The target is a MerR family transcriptional regulator from Pseudomonadota, and the sequence used here may be just one domain of it. The site is mostly helical, mixing hydrophobic and charged side chains, with a loop near the N-terminus alongside. The binder is a nanobody, numbered sequentially along its chain rather than by an antibody scheme.

Target sequence: MTTHIAEGVWLNTSDICSFDHLVEVSGLTRDDLSDLIEAGIIEPSNQDPGNYFFYTHCIVIARTARRLRDDFELDSHGLALTLKLLDRIDRLETELADAQARLGMSRHAGR

Starting nanobody: QVQLVESGGGLVQPGRSLRLSCAASGYLFDIYNLAWYRQAPGKQRELVASIGWNLRINYADSVKGRFTISRDNGKNTVYLQMNSLKPEDTAVYYCNVLVYGYWGQGTQVTVSS

The two are predicted to dock like this:
Amino acid sequence: MTTHIAEGVWLNTSDICSFDHLVEVSGLTRDDLSDLIEAGIIEPSNQDPGNYFFYTHCIVIARTARRLRDDFELDSHGLALTLKLLDRIDRLETELADAQARLGMSRHAGR
Amino acid sequence: QVQLVESGGGLVQPGRSLRLSCAASGYLFDIYNLAWYRQAPGKQRELVASIGWNLRINYADSVKGRFTISRDNGKNTVYLQMNSLKPEDTAVYYCNVLVYGYWGQGTQVTVSS
């Protein structure tokens, strides 16, 4: 049995919610959410812009976005940049862990 | 600086379950990518499961279908639900923030008949 990391999946990908519900439960404005969708941070589950639906893991992303916006007083562009960087970090760390498993290397401790 | 405290380990029979918890301190828990590692005697530390800030999840092949990682950002806590435990799961389990590997003392899980 290999010890490499399997390709990632998102929690709660079987449940969906509407755009209006996402606004309600996240605490972001409709404009904030629209900006995150346009930036590719939050991806609808469907292709109908007049009636977007989202997997429920998007609720967590939206709530984290609200906290960052509020805690750091970010404008919409700063928020989008921050979330894109966080997403890139997650993907790079996942790729690194997978590469280390395929090479039989242990992950290096911090510092 | 992030502090991590693992709990929930113990001695159990094969086929039983345990739930590990990791209480985290530190600013902005919500943006951390969190993981559970384990280290059995004489073996290298290995990644068991990870959960990203965006709920993206990865599992080691050896635990897929038996273990479930989750997080509660309201409680600054990450969990590992371990079902259908096997003797091969015996190890010290560590909670970790992926970007920098701060390690606590871990929690011992022992699975034996």

Every structure and every binding outcome here comes from computation, not measurement. Each design is made from the baseline, the best design so far, and compared with it.

## Design 1: positions 30 and 98

The binder takes Asp30Leu in CDR1 and Leu98Phe in CDR3. Asp30 forms a salt bridge with target Arg67, and Leu98 rests against target Glu93.

The swaps are predicted to weaken binding sharply, and the baseline stays. No reliable pose emerges. Leucine cannot keep the salt bridge and phenylalanine needs more room, so either could be responsible.

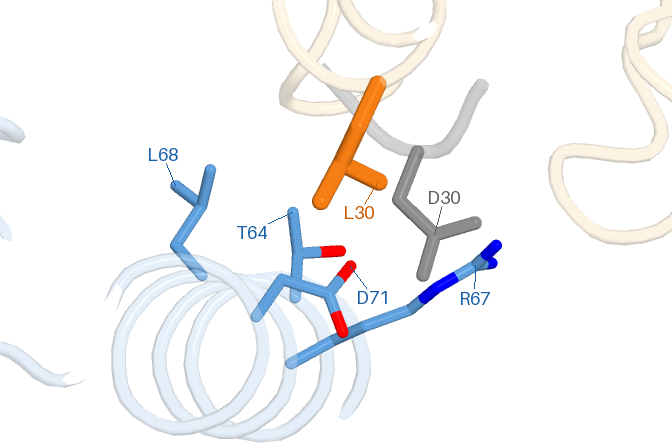
Asp30Leu beside target Thr64, Arg67, Leu68 and Asp71, with the old side chain gray, the new one orange and target residues blue. Each close-up shows one of several predicted models, with close polar atoms joined by dashes; only those that persist from model to model count as bonds in the text.

## Design 2: positions 53 and 55

Trp53Asn and Leu55Tyr both fall in CDR2. Trp53 lies against target Ile61, Thr64, Leu83, Leu86 and Asp87 and hydrogen-bonds to the Leu86 backbone. Leu55 touches target His57 and Val60.

Following these swaps, the complex shows greatly impaired predicted binding, and both are dropped. Its geometry is uncertain. A small polar asparagine probably cannot cover the largely hydrophobic patch under the indole, though the tyrosine may also contribute.

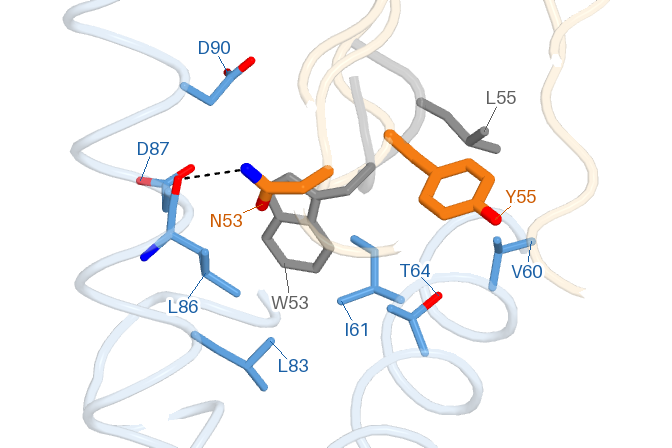
Trp53Asn and Leu55Tyr with target Val60, Ile61, Thr64, Leu83 and Leu86.

## Design 3: positions 31 and 53

Ile31Leu changes a CDR1 residue that contacts target Leu68 and Leu86. Trp53Met replaces the indole on the neighboring patch.

The pair is expected to make the nanobody bind far worse, so the baseline holds. There is no dependable pose to inspect. Both swaps stay hydrophobic, which suggests that shape matters here, as may the tryptophan's hydrogen bond.

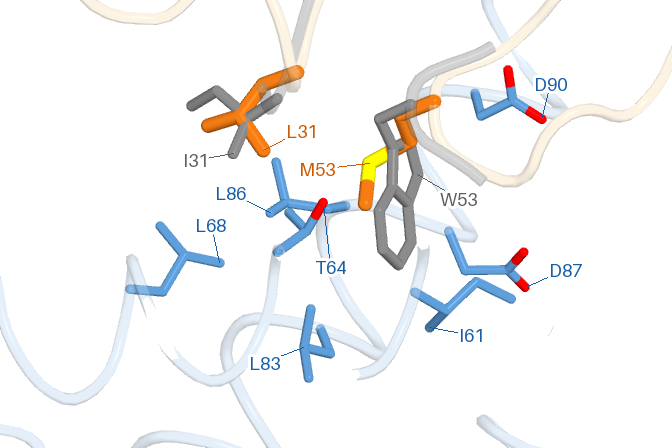
Trp53Met and Ile31Leu among target Ile61, Thr64, Leu68, Leu83 and Leu86.

## Design 4: positions 55 and 99

Leu55Gly removes the side chain touching target His57 and Val60. Val99Ser changes a CDR3 residue that sits against target Glu93 and hydrogen-bonds to it through its own backbone.

The swaps strengthen predicted binding, and this design becomes the baseline. Gly55 makes a backbone-to-backbone hydrogen bond with target Leu11. Ser99 hydrogen-bonds to the backbone of target Glu93 and Ala97 and touches Leu96, while binder Asn33 gains a hydrogen bond to target Asp90. A small hydroxyl plausibly suits the helix backbone, but the two swaps cannot be separated here.

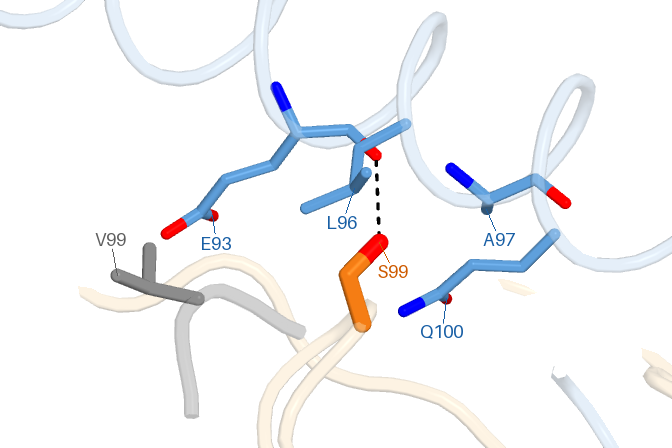
Val99Ser near target Glu93, Leu96, Ala97 and Gln100, with the old binder laid onto the new pose.

## Design 5: positions 54 and 99

Asn54Arg alters a CDR2 residue in contact with target Ile61. Ser99Met replaces the serine bonded to the target backbone at Glu93 and Ala97.

With these swaps, the modelled complex shows severely impaired binding, and neither is kept. The nanobody cannot be placed with confidence. Both long side chains may crowd the interface, and methionine has no hydroxyl to offer.

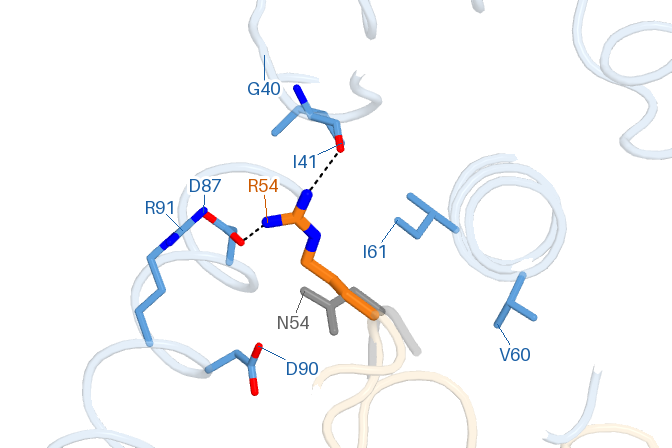
Asn54Arg with target Val60, Ile61, Asp87, Asp90 and Arg91.

## Design 6: positions 27 and 30

Tyr27Phe takes the hydroxyl off a CDR1 ring that contacts target Phe72. Asp30Arg reverses the charge paired with target Arg67.

These changes are predicted to make the nanobody bind much worse, leaving the baseline in place. The pose moves, and Phe27 has no stable contact. Arg30 lies against target Thr64 and Arg67, so repulsion between the arginines is a likely contributor.

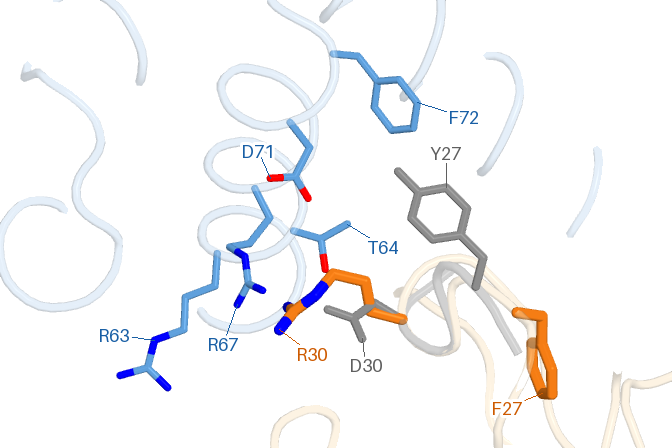
Asp30Arg and Tyr27Phe with target Arg63, Thr64, Arg67, Asp71 and Phe72.

## Design 7: positions 31 and 59

Ile31Leu, at the contact with target Leu68 and Leu86, now comes with Tyr59Trp in CDR2. Tyr59 has no consistent contact with the target.

The swaps greatly weaken predicted binding and are discarded. No trustworthy pose results. Suspicion falls on position 31 because it is at the interface, although Trp59 could disturb the nanobody itself.

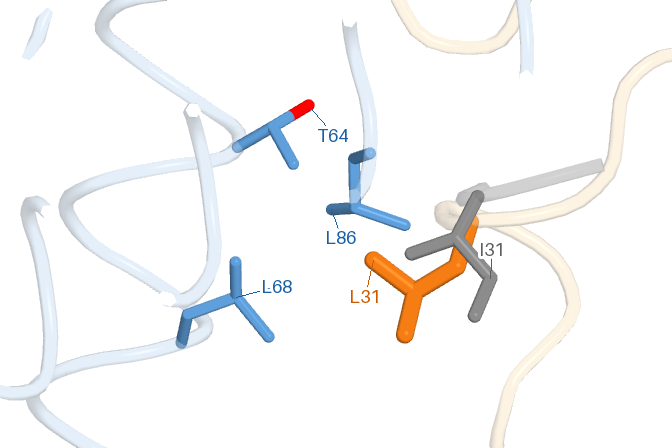
Ile31Leu beside target Thr64, Leu68 and Leu86.

## Design 8: positions 28 and 99

Leu28Met changes a CDR1 residue lying against target Arg67 and Phe72. Ser99Gly removes the side chain that meets target Glu93, Leu96 and Ala97.

Following the swaps, computed binding is far poorer, and the baseline stands. In a shifted pose, Met28 only grazes target Leu68 and Gly99 only grazes Glu93. Binder Asn33 loses its bond to target Asp90. Losing the serine's hydrogen bonds may loosen CDR3, though the methionine could share the blame.

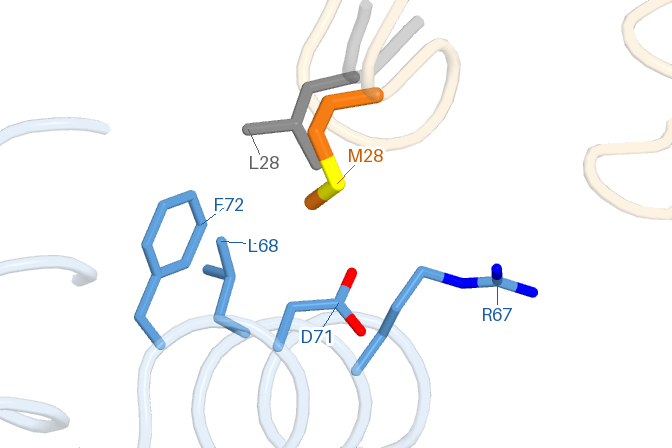
Leu28Met with target Arg67, Leu68, Asp71 and Phe72.

## Design 9: positions 57 and 98

Ile57Leu alters the CDR2 contact with target Leu11 and Asn12. Leu98Val shortens a side chain touching target Glu93 and Ala97.

The nanobody is expected to bind far worse with this pair, which is set aside. The pose changes: Leu57 loses steady contact, and Val98 keeps only Glu93. Binder Ser99 lets go of target Leu96 and Ala97, and Trp53 of Asp87. Even modest changes in branching or length seem able to unseat the binder.

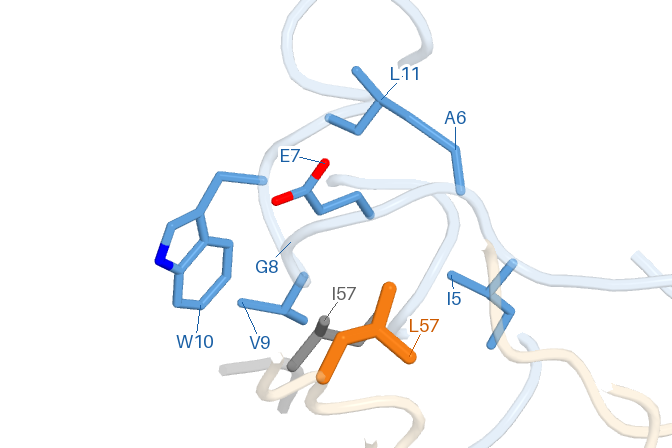
Ile57Leu beside the target loop from Ile5 to Leu11.

## Design 10: positions 30 and 54

Asp30Lys replaces the salt-bridge partner of target Arg67, and Asn54Lys the residue touching target Ile61.

The two lysines are predicted to weaken binding heavily and are not kept. The model settles on no clear pose. Lys30 would bring like charge to Arg67, and Lys54 may be too long for its place.

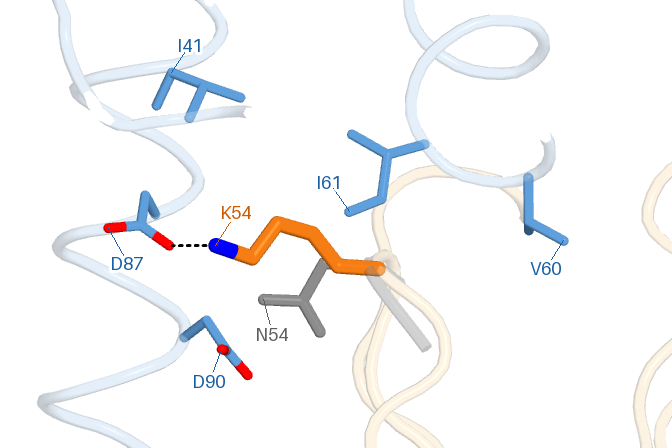
Asn54Lys with target Ile41, Val60, Ile61, Asp87 and Asp90.

## Design 11: positions 55 and 101

Gly55Leu restores leucine where the binder backbone bonds to target Leu11. Gly101Asn changes a CDR3 residue with no regular target contact.

Following these swaps, the complex shows essentially unchanged predicted binding, and the baseline keeps both glycines. Leu55 retains the backbone bond and touches target Leu11, His57 and Val60, while Asn101 stays clear. Other contacts trade off: binder Tyr27 gains a hydrogen bond to target Asp71, for example, while Asn33 loses its bond to Asp90. The backbone bond evidently does not need glycine, which hints that Ser99 mattered more in design 4.

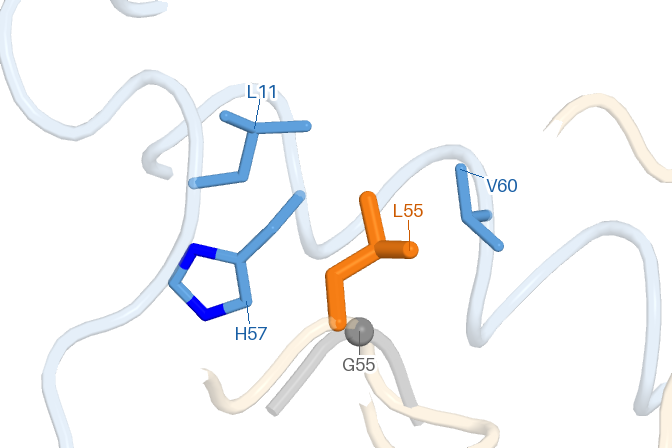
Gly55Leu with target Leu11, His57 and Val60.

## Design 12: positions 27 and 57

Tyr27Phe changes the ring against target Phe72. Ile57Ser puts a small polar residue at the contact with target Leu11 and Asn12.

The swaps make the nanobody bind much worse in the prediction, so the baseline remains. The pose shifts, and neither new residue holds a contact. Binder Asn33 loses its bond to target Asp90, and Ser99 its hold on Glu93 and Leu96. Isoleucine's shape may anchor the target loop, but Phe27 also featured in the displaced pose of design 6.

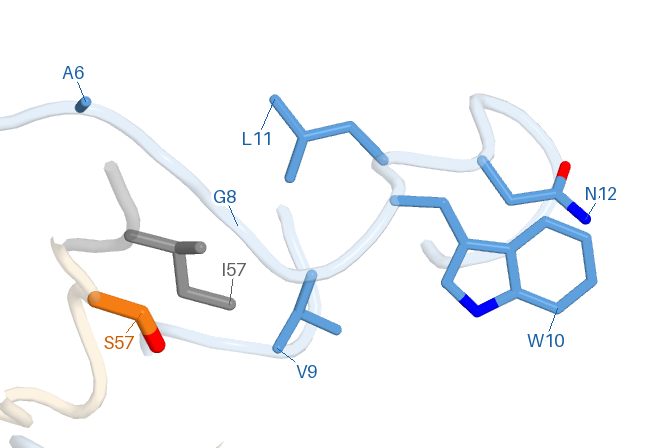
Ile57Ser beside target Gly8, Val9, Trp10, Leu11 and Asn12.

## Design 13: positions 27 and 99

Tyr27Trp enlarges the ring next to target Phe72. Ser99Arg replaces the hydroxyl bonded to the target backbone at Glu93 and Ala97.

The pair weakens computed binding by a wide margin and is dropped. No convincing pose is found. Arginine could in principle pair with Glu93, but a residue so close to the helix backbone probably has little room. The larger ring may also interfere.

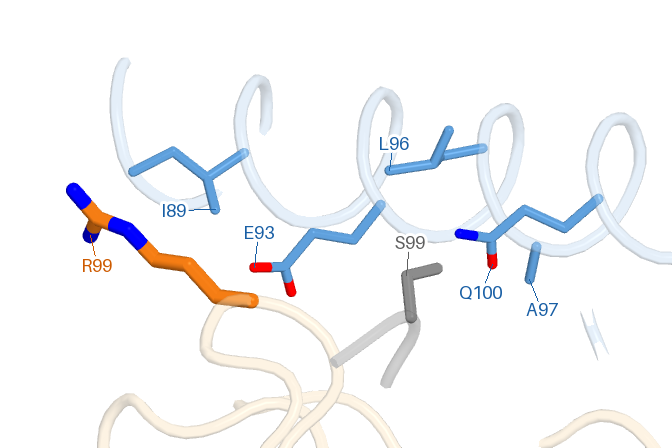
Ser99Arg near target Ile89, Glu93, Leu96, Ala97 and Gln100, with the variant laid onto the earlier design's pose.

## Design 14: positions 52 and 102

Gly52Leu adds a side chain in CDR2 where glycine just brushes target Asp90. Tyr102Gln changes a CDR3 residue without a stable target contact.

After these swaps, the complex shows strongly impaired predicted binding, and the baseline is retained. Leu52 presses on Asp90, and Gln102 stays off the target. Binder Trp53 gains a hydrogen bond to Asp90 but loses its bond to the Leu86 backbone and its contact with Asp87. Binder Asn33 no longer rests on Asp90. The added bulk probably pushes these neighbors out of place.

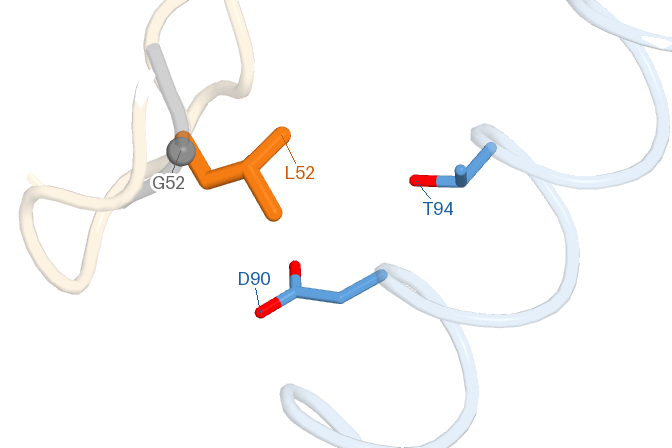
Gly52Leu with target Asp90 and Thr94.

## Design 15: positions 31 and 55

Ile31Leu, facing target Leu68 and Leu86, is combined with Gly55Glu at the backbone bond to target Leu11.

Together they are expected to make the nanobody bind far worse, and neither carries forward. The pose is unresolved. Glutamate may be unwelcome near target Leu11 and Val60. Still, Ile31Leu has now fared badly with three different partners, suggesting a preference for isoleucine, though it is never tested alone.

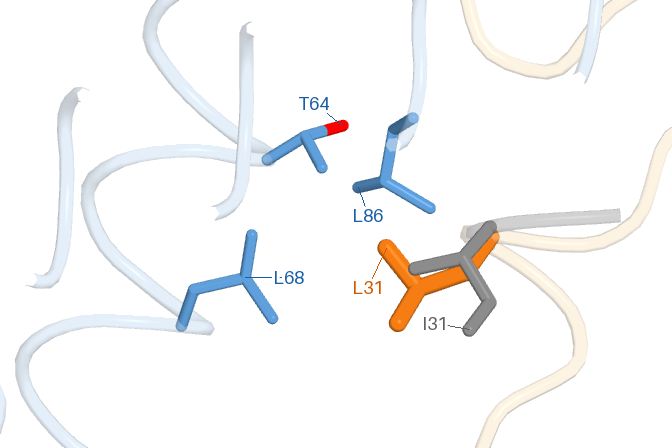
Ile31Leu with target Thr64, Leu68 and Leu86.

## Design 16: positions 28 and 32

Leu28Gly removes the side chain lying against target Arg67 and Phe72. Tyr32Lys changes a CDR1 residue with no steady hold on the target.

The swaps are predicted to strengthen binding, and this design becomes the baseline. Gly28 only skims Arg67, and Lys32 makes no lasting contact. Binder Tyr27 now hydrogen-bonds to target Arg67 and Asp71, and Asp30 to Thr64, while Ser99 loses its bond to Ala97. Glycine may let CDR1 settle into these polar contacts, but an indirect effect of Lys32 cannot be excluded.

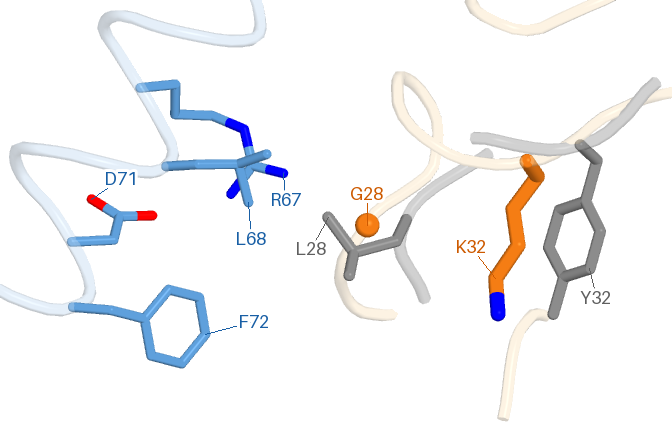
Leu28Gly and Tyr32Lys with target Arg67, Leu68, Asp71 and Phe72.

## What the target wants

Design 16 is the best overall, carrying Leu28Gly, Tyr32Lys, Leu55Gly and Val99Ser. Its predicted binding is far better than that of the starting nanobody, and its interface is modelled with confidence.

Final nanobody: QVQLVESGGGLVQPGRSLRLSCAASGYGFDIKNLAWYRQAPGKQRELVASIGWNGRINYADSVKGRFTISRDNGKNTVYLQMNSLKPEDTAVYYCNVLSYGYWGQGTQVTVSS

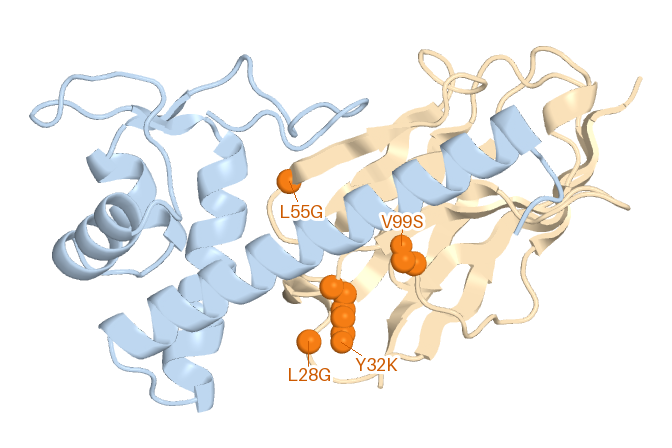
The whole final complex, target pale blue and binder pale orange, with side chains that differ from the start shown as orange spheres.

Because the swaps come in pairs, preferences at single positions are inferences. The predictions favor a hydrophobic center, with binder Trp53 over target Ile61, Leu83 and Leu86, and binder Ile31 against Leu68 and Leu86. In CDR1 they favor an acid at position 30 for target Arg67 and a tyrosine at 27 that reaches Arg67, Asp71 and Phe72, with glycine beside it at 28.

Along the target's N-terminal loop, the favored binder makes backbone bonds from position 55 to Leu11 and from Ile57 to Val9. Glycine and leucine both serve at 55. On the helix carrying target Asp87, Asp90, Glu93 and Thr94, it offers polar partners in Asn54, Arg56 and Asn33, along with Leu98 against Glu93 and a small hydroxyl at 99 for the backbone.

The predictions argue against losing the acid at binder position 30, adding bulk at 52, placing long side chains at 54 or 99, and stripping 99 to glycine. They also discourage replacing Tyr27, Ile31, Trp53, Ile57 or Leu98, even with close chemical relatives.